Client: The target is a GIY-YIG domain-containing protein from Fusobacterium: MKYYVYFLRCEDDSIYIGISRNVEKRFQEHLEKKGAKYTKSHPVTKILFSMACESKSEALKLEYFFKSWTKKQKEKFLQKASEEWGRSLYQRKKWEAKEERKKYKKRIDRFSIL

The starting binder is an antibody Fv: VH: QVQLVQSGAEVKKPGSSVKVSCKASGGSISKYGLSWVRQAPGQGLEWMGWIITRFWGDNYAQKFQGRVIITADESSNTAYMELNSLKSEDTAVYYCAKNLDVDGSSSADFIHFIMGIWGQGTMVTVSS VL: DIVLTQTPLSLPVSLGDQASISCRSSQSLVGRDGDTYLHWYLQKPGQSPKLLIYKVSNRASGVPDRFSGSGSGTDFTLKISRVEAEDLGVYFCSQTFNVRVITFGAGTKLELK

Folding the sequences together gives this model.
Amino acid sequence: MKYYVYFLRCEDDSIYIGISRNVEKRFQEHLEKKGAKYTKSHPVTKILFSMACESKSEALKLEYFFKSWTKKQKEKFLQKASEEWGRSLYQRKKWEAKEERKKYKKRIDRFSIL
Amino acid sequence: QVQLVQSGAEVKKPGSSVKVSCKASGGSISKYGLSWVRQAPGQGLEWMGWIITRFWGDNYAQKFQGRVIITADESSNTAYMELNSLKSEDTAVYYCAKNLDVDGSSSADFIHFIMGIWGQGTMVTVSS
Amino acid sequence: DIVLTQTPLSLPVSLGDQASISCRSSQSLVGRDGDTYLHWYLQKPGQSPKLLIYKVSNRASGVPDRFSGSGSGTDFTLKISRVEAEDLGVYFCSQTFNVRVITFGAGTKLELK
Repeated sequence: MKYYVYFLRCEDDSIYIGISRNVEKRFQEHLEKKGAKYTKSHPVTKILFSMACESKSEALKLEYFFKSWTKKQKEKFLQKASEEWGRSLYQRKKWEAKEERKKYKKRIDRFSIL
Repeated sequence: QVQLVQSGAEVKKPGSSVKVSCKASGGSISKYGLSWVRQAPGQGLEWMGWIITRFWGDNYAQKFQGRVIITADESSNTAYMELNSLKSEDTAVYYCAKNLDVDGSSSADFIHFIMGIWGQGTMVTVSS
Repeated sequence: DIVLTQTPLSLPVSLGDQASISCRSSQSLVGRDGDTYLHWYLQKPGQSPKLLIYKVSNRASGVPDRFSGSGSGTDFTLKISRVEAEDLGVYFCSQTFNVRVITFGAGTKLELK
């Protein structure tokens, strides 16, 4: 079972960092002010980023590391990670579209044999 | 066996800059973290800063903030430390040190900057 | 900043002696993950520092088992069971509990009587 390190945007533009096995469920807990002490007084607005870890120990180490960063460093990390995620998603969408065209062409070719 | 090879000794005038290079013979120089440490003659070790390109992160000791720039070129597997506005008290041997890689896995121990492999050092002398 | 105080600053020995070097931290070095971020380096004359022990008690690759580390959250000890000539030099403790401000002890010079 994987752990995730996640970053949340708060209404005051601050960043909250935590760990969870289920980031979406944990985000809902934060929205309901049932999460961490910080997010009870700093309402969350959205999930900025999450990253899978192989163990709880790894997640705790990464959480500590990122929490030690300045806000400027956290924002730079989030911007760079967003750019890599965007490129990854684009390549996945491009591959999916290519596979759909292959399926369509294969169906057309089968009818053409007739 | 990973080795770190640094650029040669330099003699500089006060007010100038120096840029020391550090090249790794294997493994990424900076993906999992690299520190720069200096040692003035007859003195102890002084940490200057680190870079970790996996997370696009860098960090400098307060003493050097605004004067030091640590960079890396992954294509040449070479890291650089540039120190500006040199003073005579910057005379030291400058070391790069690569973080300890625990079996090269996704272990997070590297984020604690345990300095596993050190370069041979670069003597920088600042004199008028 | 986390201050590391090493004692003694100079440790004269005869070959074959047991040696013990202390490092005391101004605050606990125990992380939330349960690991303790105190490390030991040896700098032999004319050489770069070399990692000996990391996270209190783990020997780095190639370090002989005559070297051992122990300690708690603030008090740490490096021991050499039988000093050999190749062990002479300056021993530094270092903390990376605070990765924003990494610090070293002043060093302990292990030298022949």

Where do they meet?

Consultant: On a mostly helical surface, where target F65 is surrounded by HC W50, I52, F55, I111 and F113, and LC V99. Nearby, target K61 forms salt bridges with HC D109 and LC D35. HC and LC mark the binder's heavy and light chains, each numbered sequentially. All the complexes are models, so both structures and binding outcomes are predicted rather than measured.

Client: In the first step, would HC G57K with HC N59R likely compromise the binder's hold on the target?

Consultant: Yes, it likely would. In CDR-H2, HC G57 only grazes target W69, and HC N59 has no stable partner. The new lysine hydrogen-bonds to the backbone of target I113, and the arginine lies against that residue, but the binder adopts a different pose. These long, positive side chains may suit the original arrangement poorly. The starting design remains the parent sequence.

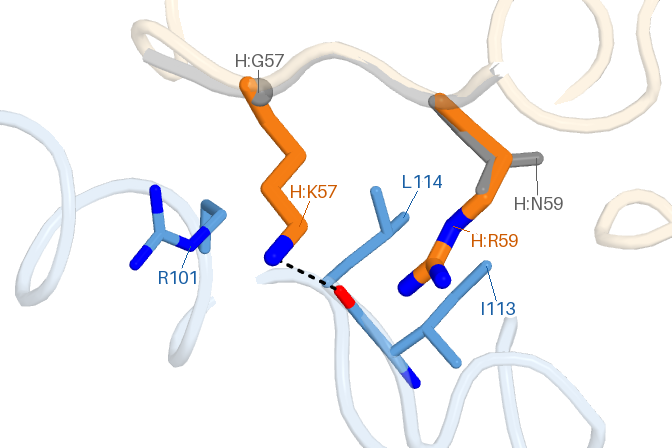
HC G57K and N59R near target R101, I113 and L114, with the old binder overlaid on the new pose, old side chains gray, new ones orange and target residues blue. The close-ups each come from a single predicted structure, whose polar contacts are dashed; the text follows the consensus of the predictions, so the two can differ.

Client: How would you classify the effect of HC S106D with LC R100K on binding: increased, decreased or unchanged?

Consultant: Greatly decreased, in the prediction. In the parent sequence, HC S106 brushes target E54 and E58, while LC R100 rests on target S68 and hydrogen-bonds to Q73. An aspartate near those glutamates could be repelled, but the variant has no reliable pose, so contacts cannot settle the cause.

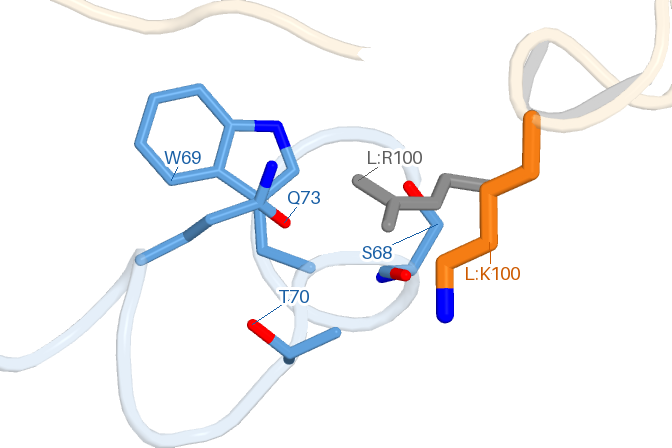
LC R100K, overlaid on the earlier pose, with target S68, W69, T70 and Q73.

Client: Would HC G57V with LC N98A make the binder better?

Consultant: Probably, yes. HC V57 nestles against target W69 and Q73, where glycine offers almost nothing. LC A98, like the asparagine, only skims target Y64. Elsewhere, HC A108 gains target L62 and HC F55 loses target M51. Valine plausibly fills a gap, although neither mutation is tested alone. Both enter the parent sequence.

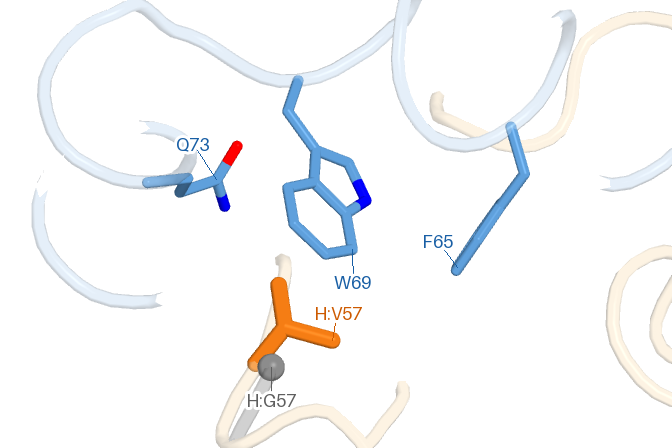
HC G57V with target F65, W69 and Q73.

Client: Does HC F113W with LC D35E weaken or strengthen the association?

Consultant: It is predicted to weaken it greatly. HC F113 sits against target F65 and LC D35 pairs with target K61, but neither replacement keeps a lasting contact. LC F97 also loses its backbone hydrogen bond to target Y64, and a new salt bridge from LC D33 to target K61 does not compensate. Both mutations preserve chemical class while adding size, which suggests a tight fit.

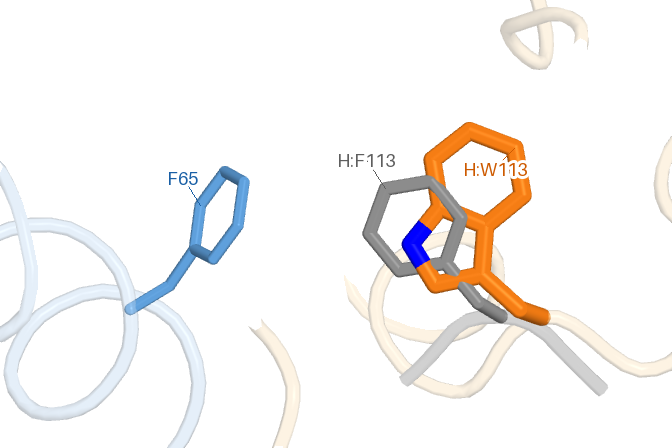
HC F113W beside target F65.

Client: Would HC V57F with HC S107W loosen the binder's hold?

Consultant: Yes, likely by a lot. HC F57 keeps valine's contacts with target W69 and Q73 and adds F65. HC W107 makes a backbone hydrogen bond with target E58, which serine hardly reaches. However, the pose shifts. CDR-H2 gains polar contacts with target K76 and Q73, while HC F113 leaves target F65 and LC D35 loses target K61. The added bulk may displace the binder from more valuable contacts.

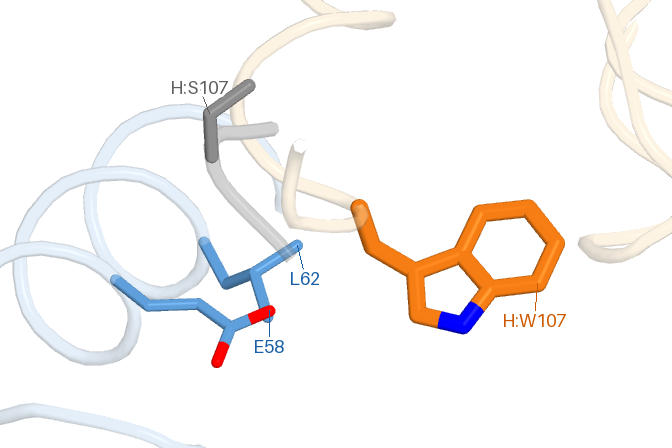
HC S107W with target E58 and L62, the old binder overlaid on the new pose.

Client: Is binding increased, decreased or unchanged by LC R32E with LC R100S?

Consultant: Predicted binding is sharply decreased. LC R32 forms a salt bridge with target E63, and LC R100 hydrogen-bonds to target Q73 and the S68 backbone. Neither replacement engages the target. Glutamate presumably faces repulsion from target E63, and serine looks too short to reach arginine's partners.

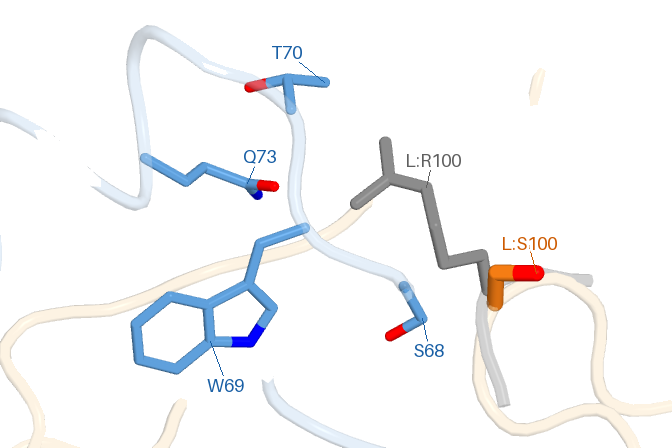
LC R100S with target S68, W69, T70 and Q73.

Client: Would HC W56Q with LC Y37E improve the binder?

Consultant: Probably not; it looks far worse. HC W56 spreads across target F77, K80, A81 and E84, whereas glutamine merely grazes target K76 and K80. LC E37 loses tyrosine's faint contact with target K61. The pose shifts, and despite some new CDR-H2 contacts, HC F55 comes away from target L62, F65 and F66. The broad tryptophan ring may anchor this loop.

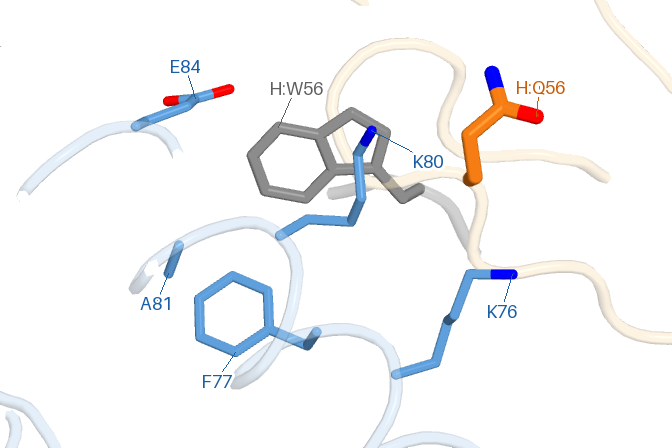
HC W56Q with target K76, F77, K80, A81 and E84.

Client: Does the variant with HC V57I and HC D58A associate more weakly or more strongly?

Consultant: Much more weakly, by prediction. In the parent sequence, HC V57 touches target W69 and Q73, and HC D58 makes a backbone hydrogen bond with target Q73. The variant cannot be placed with confidence, leaving it unclear whether the larger side chain or the missing aspartate matters more.

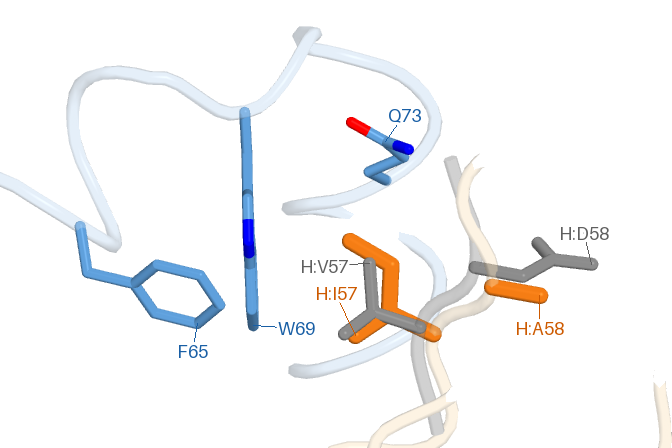
HC V57I and D58A with target F65, W69 and Q73.

Client: Would HC S105Y with HC I111V compromise the hold?

Consultant: Unlikely; it would probably tighten. In CDR-H3, neither serine nor tyrosine at HC 105 makes a persistent target contact. HC V111 keeps isoleucine's contacts with target K61 and F65 but gives up L62, while HC V57 now reaches target F65. The smaller residue may let the loops settle, though the contacts do not clearly explain the gain. Both mutations join the parent sequence.

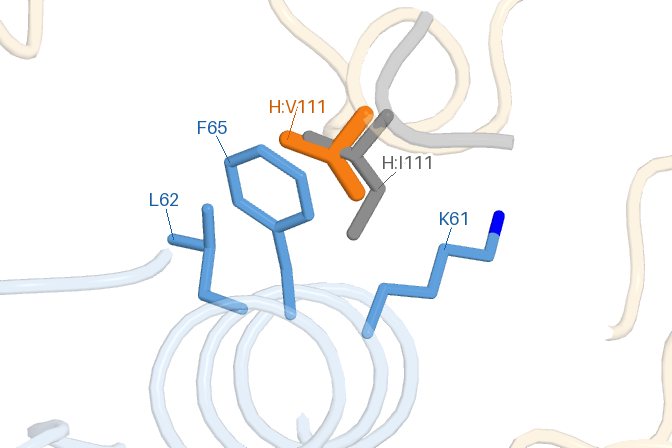
HC I111V with target K61, L62 and F65.

Client: How would you classify binding after HC D109A with LC R32S?

Consultant: Strongly decreased, as modeled. The salt bridges from HC D109 to target K61 and from LC R32 to target E63 disappear, and neither small replacement finds a partner. HC H112 also leaves target Y64. LC D33 gains a bridge to target K61, and the arginine's like-charge approach to target K67 is gone, but the original charge pairs seem worth more.

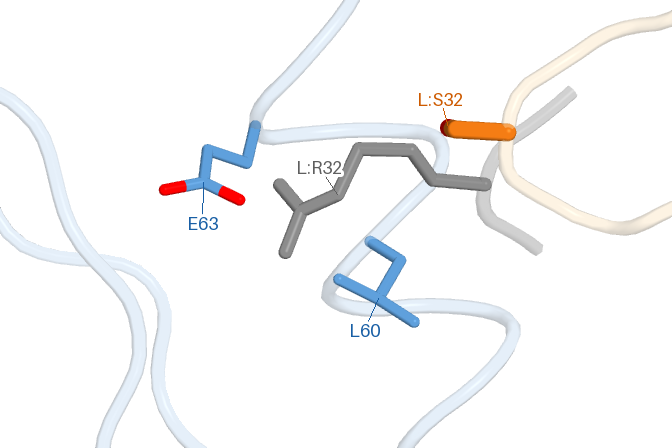
LC R32S with target L60 and E63.

Client: Would HC V111S with LC Y37D give a better binder?

Consultant: Probably not; it looks much worse. HC S111 loses valine's contacts with target K61 and F65, although LC D37 turns a marginal contact with target K61 into a salt bridge. Packing rearranges too: HC F110 picks up target L62, while HC A108 loses target K61 and L62. An added charge pair apparently cannot replace the nonpolar fit here.

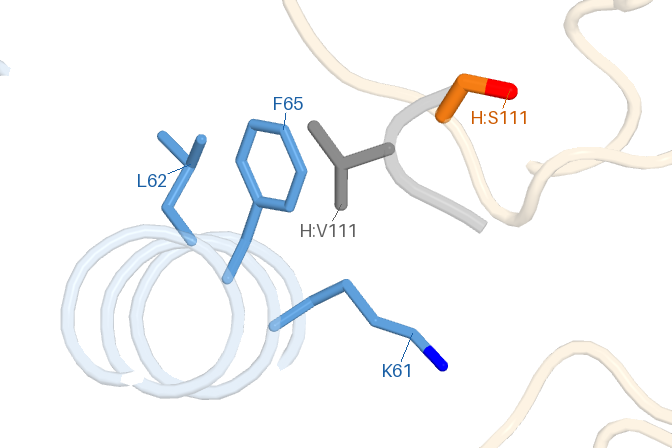
HC V111S with target K61, L62 and F65.

Client: Does HC V57Y with HC F113Y strengthen or weaken the association?

Consultant: It is expected to weaken it. HC Y57 touches target F65, W69 and Q73, as valine does, but HC Y113 loses phenylalanine's contact with target F65. New hydrogen bonds elsewhere, to target K76 and E58, do not make up the difference. Since tryptophan at HC 113 also loses this contact, that spot may favor a plain phenyl ring.

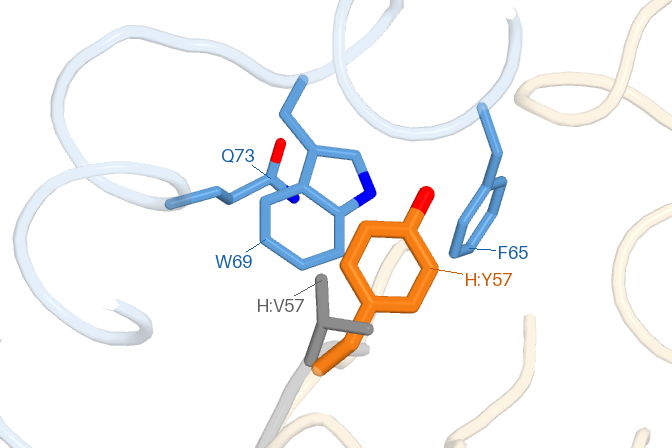
HC V57Y with target F65, W69 and Q73.

Client: Is LC D35L with LC R100K likely to compromise the hold?

Consultant: Yes, it probably does. LC L35 cannot form aspartate's salt bridge and scarcely meets target K61. LC K100 retains arginine's contacts with target S68 and Q73, and also hydrogen-bonds to the S68 backbone. That makes the lost negative charge the likelier cause in this step.

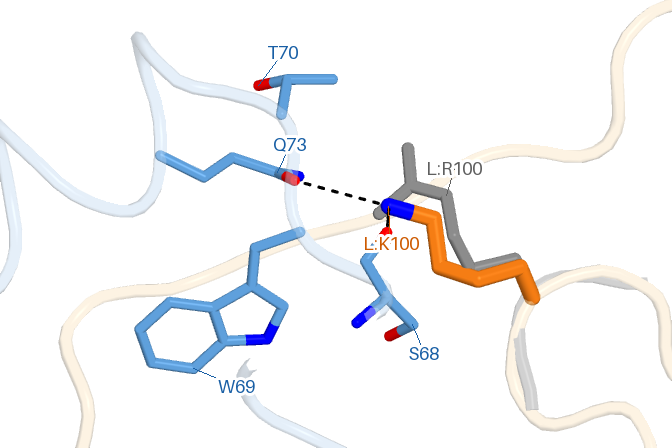
LC R100K with target S68, W69, T70 and Q73.

Client: Is binding increased, decreased or unchanged with HC A108L and LC V99P?

Consultant: Greatly decreased, according to the prediction. HC L108 retains alanine's contacts with target E58 and K61 but loses L62. LC P99 lies against target Y64 and F65, as valine does. Nearby, HC D109 and V111 both lose their interactions with target K61, and HC V57 leaves target F65. Leucine may crowd its neighbors, or proline may reshape CDR-L3.

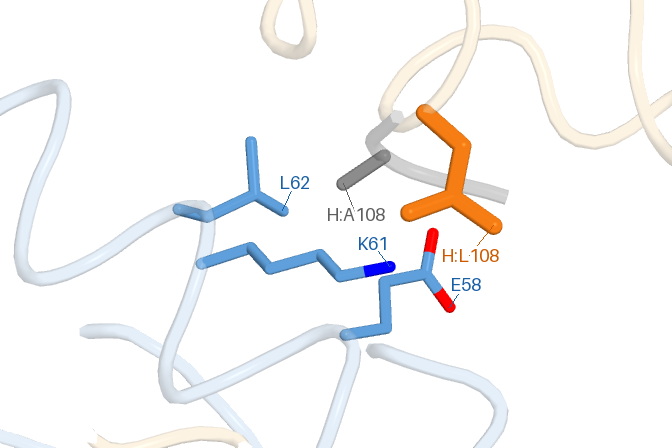
HC A108L with target E58, K61 and L62.

Client: Which design comes out best overall?

Consultant: The one carrying HC G57V, S105Y and I111V, plus LC N98A. It is predicted to be far better than the start, with a confidently modeled interface: VH: QVQLVQSGAEVKKPGSSVKVSCKASGGSISKYGLSWVRQAPGQGLEWMGWIITRFWVDNYAQKFQGRVIITADESSNTAYMELNSLKSEDTAVYYCAKNLDVDGYSSADFVHFIMGIWGQGTMVTVSS VL: DIVLTQTPLSLPVSLGDQASISCRSSQSLVGRDGDTYLHWYLQKPGQSPKLLIYKVSNRASGVPDRFSGSGSGTDFTLKISRVEAEDLGVYFCSQTFAVRVITFGAGTKLELK

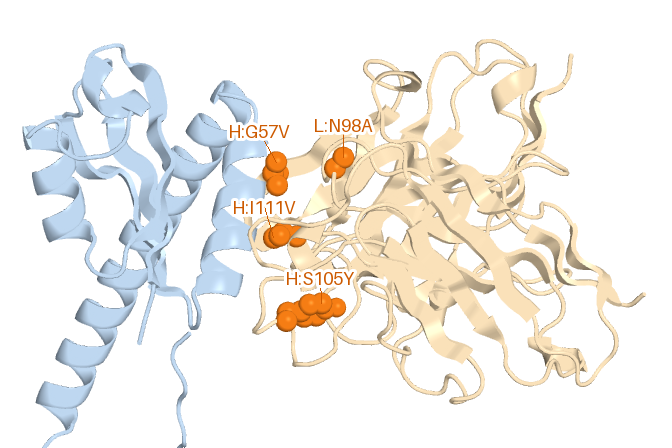
The whole final complex, with the target pale blue, the binder pale orange and side chains that differ from the start as orange spheres.

Client: So what does this target want from a binder?

Consultant: The predictions favor a close nonpolar fit around target F65, supplied by aromatic HC W50, F55 and F113 and aliphatic HC I52, V57, V111 and LC V99. HC W56 extends that cover over target F77, and a small HC A108 suits the spot beside target K61 and L62.

Around this core, they favor acidic HC D109 and LC D35 for target K61, basic LC R32 for target E63, and a long hydrogen-bond donor at LC 100 for target S68 and Q73.

They disfavor removing those charges, enlarging HC V57, A108 or F113, or putting smaller polar residues at HC 56 or 111. Because every step pairs mutations, these individual preferences remain inferences.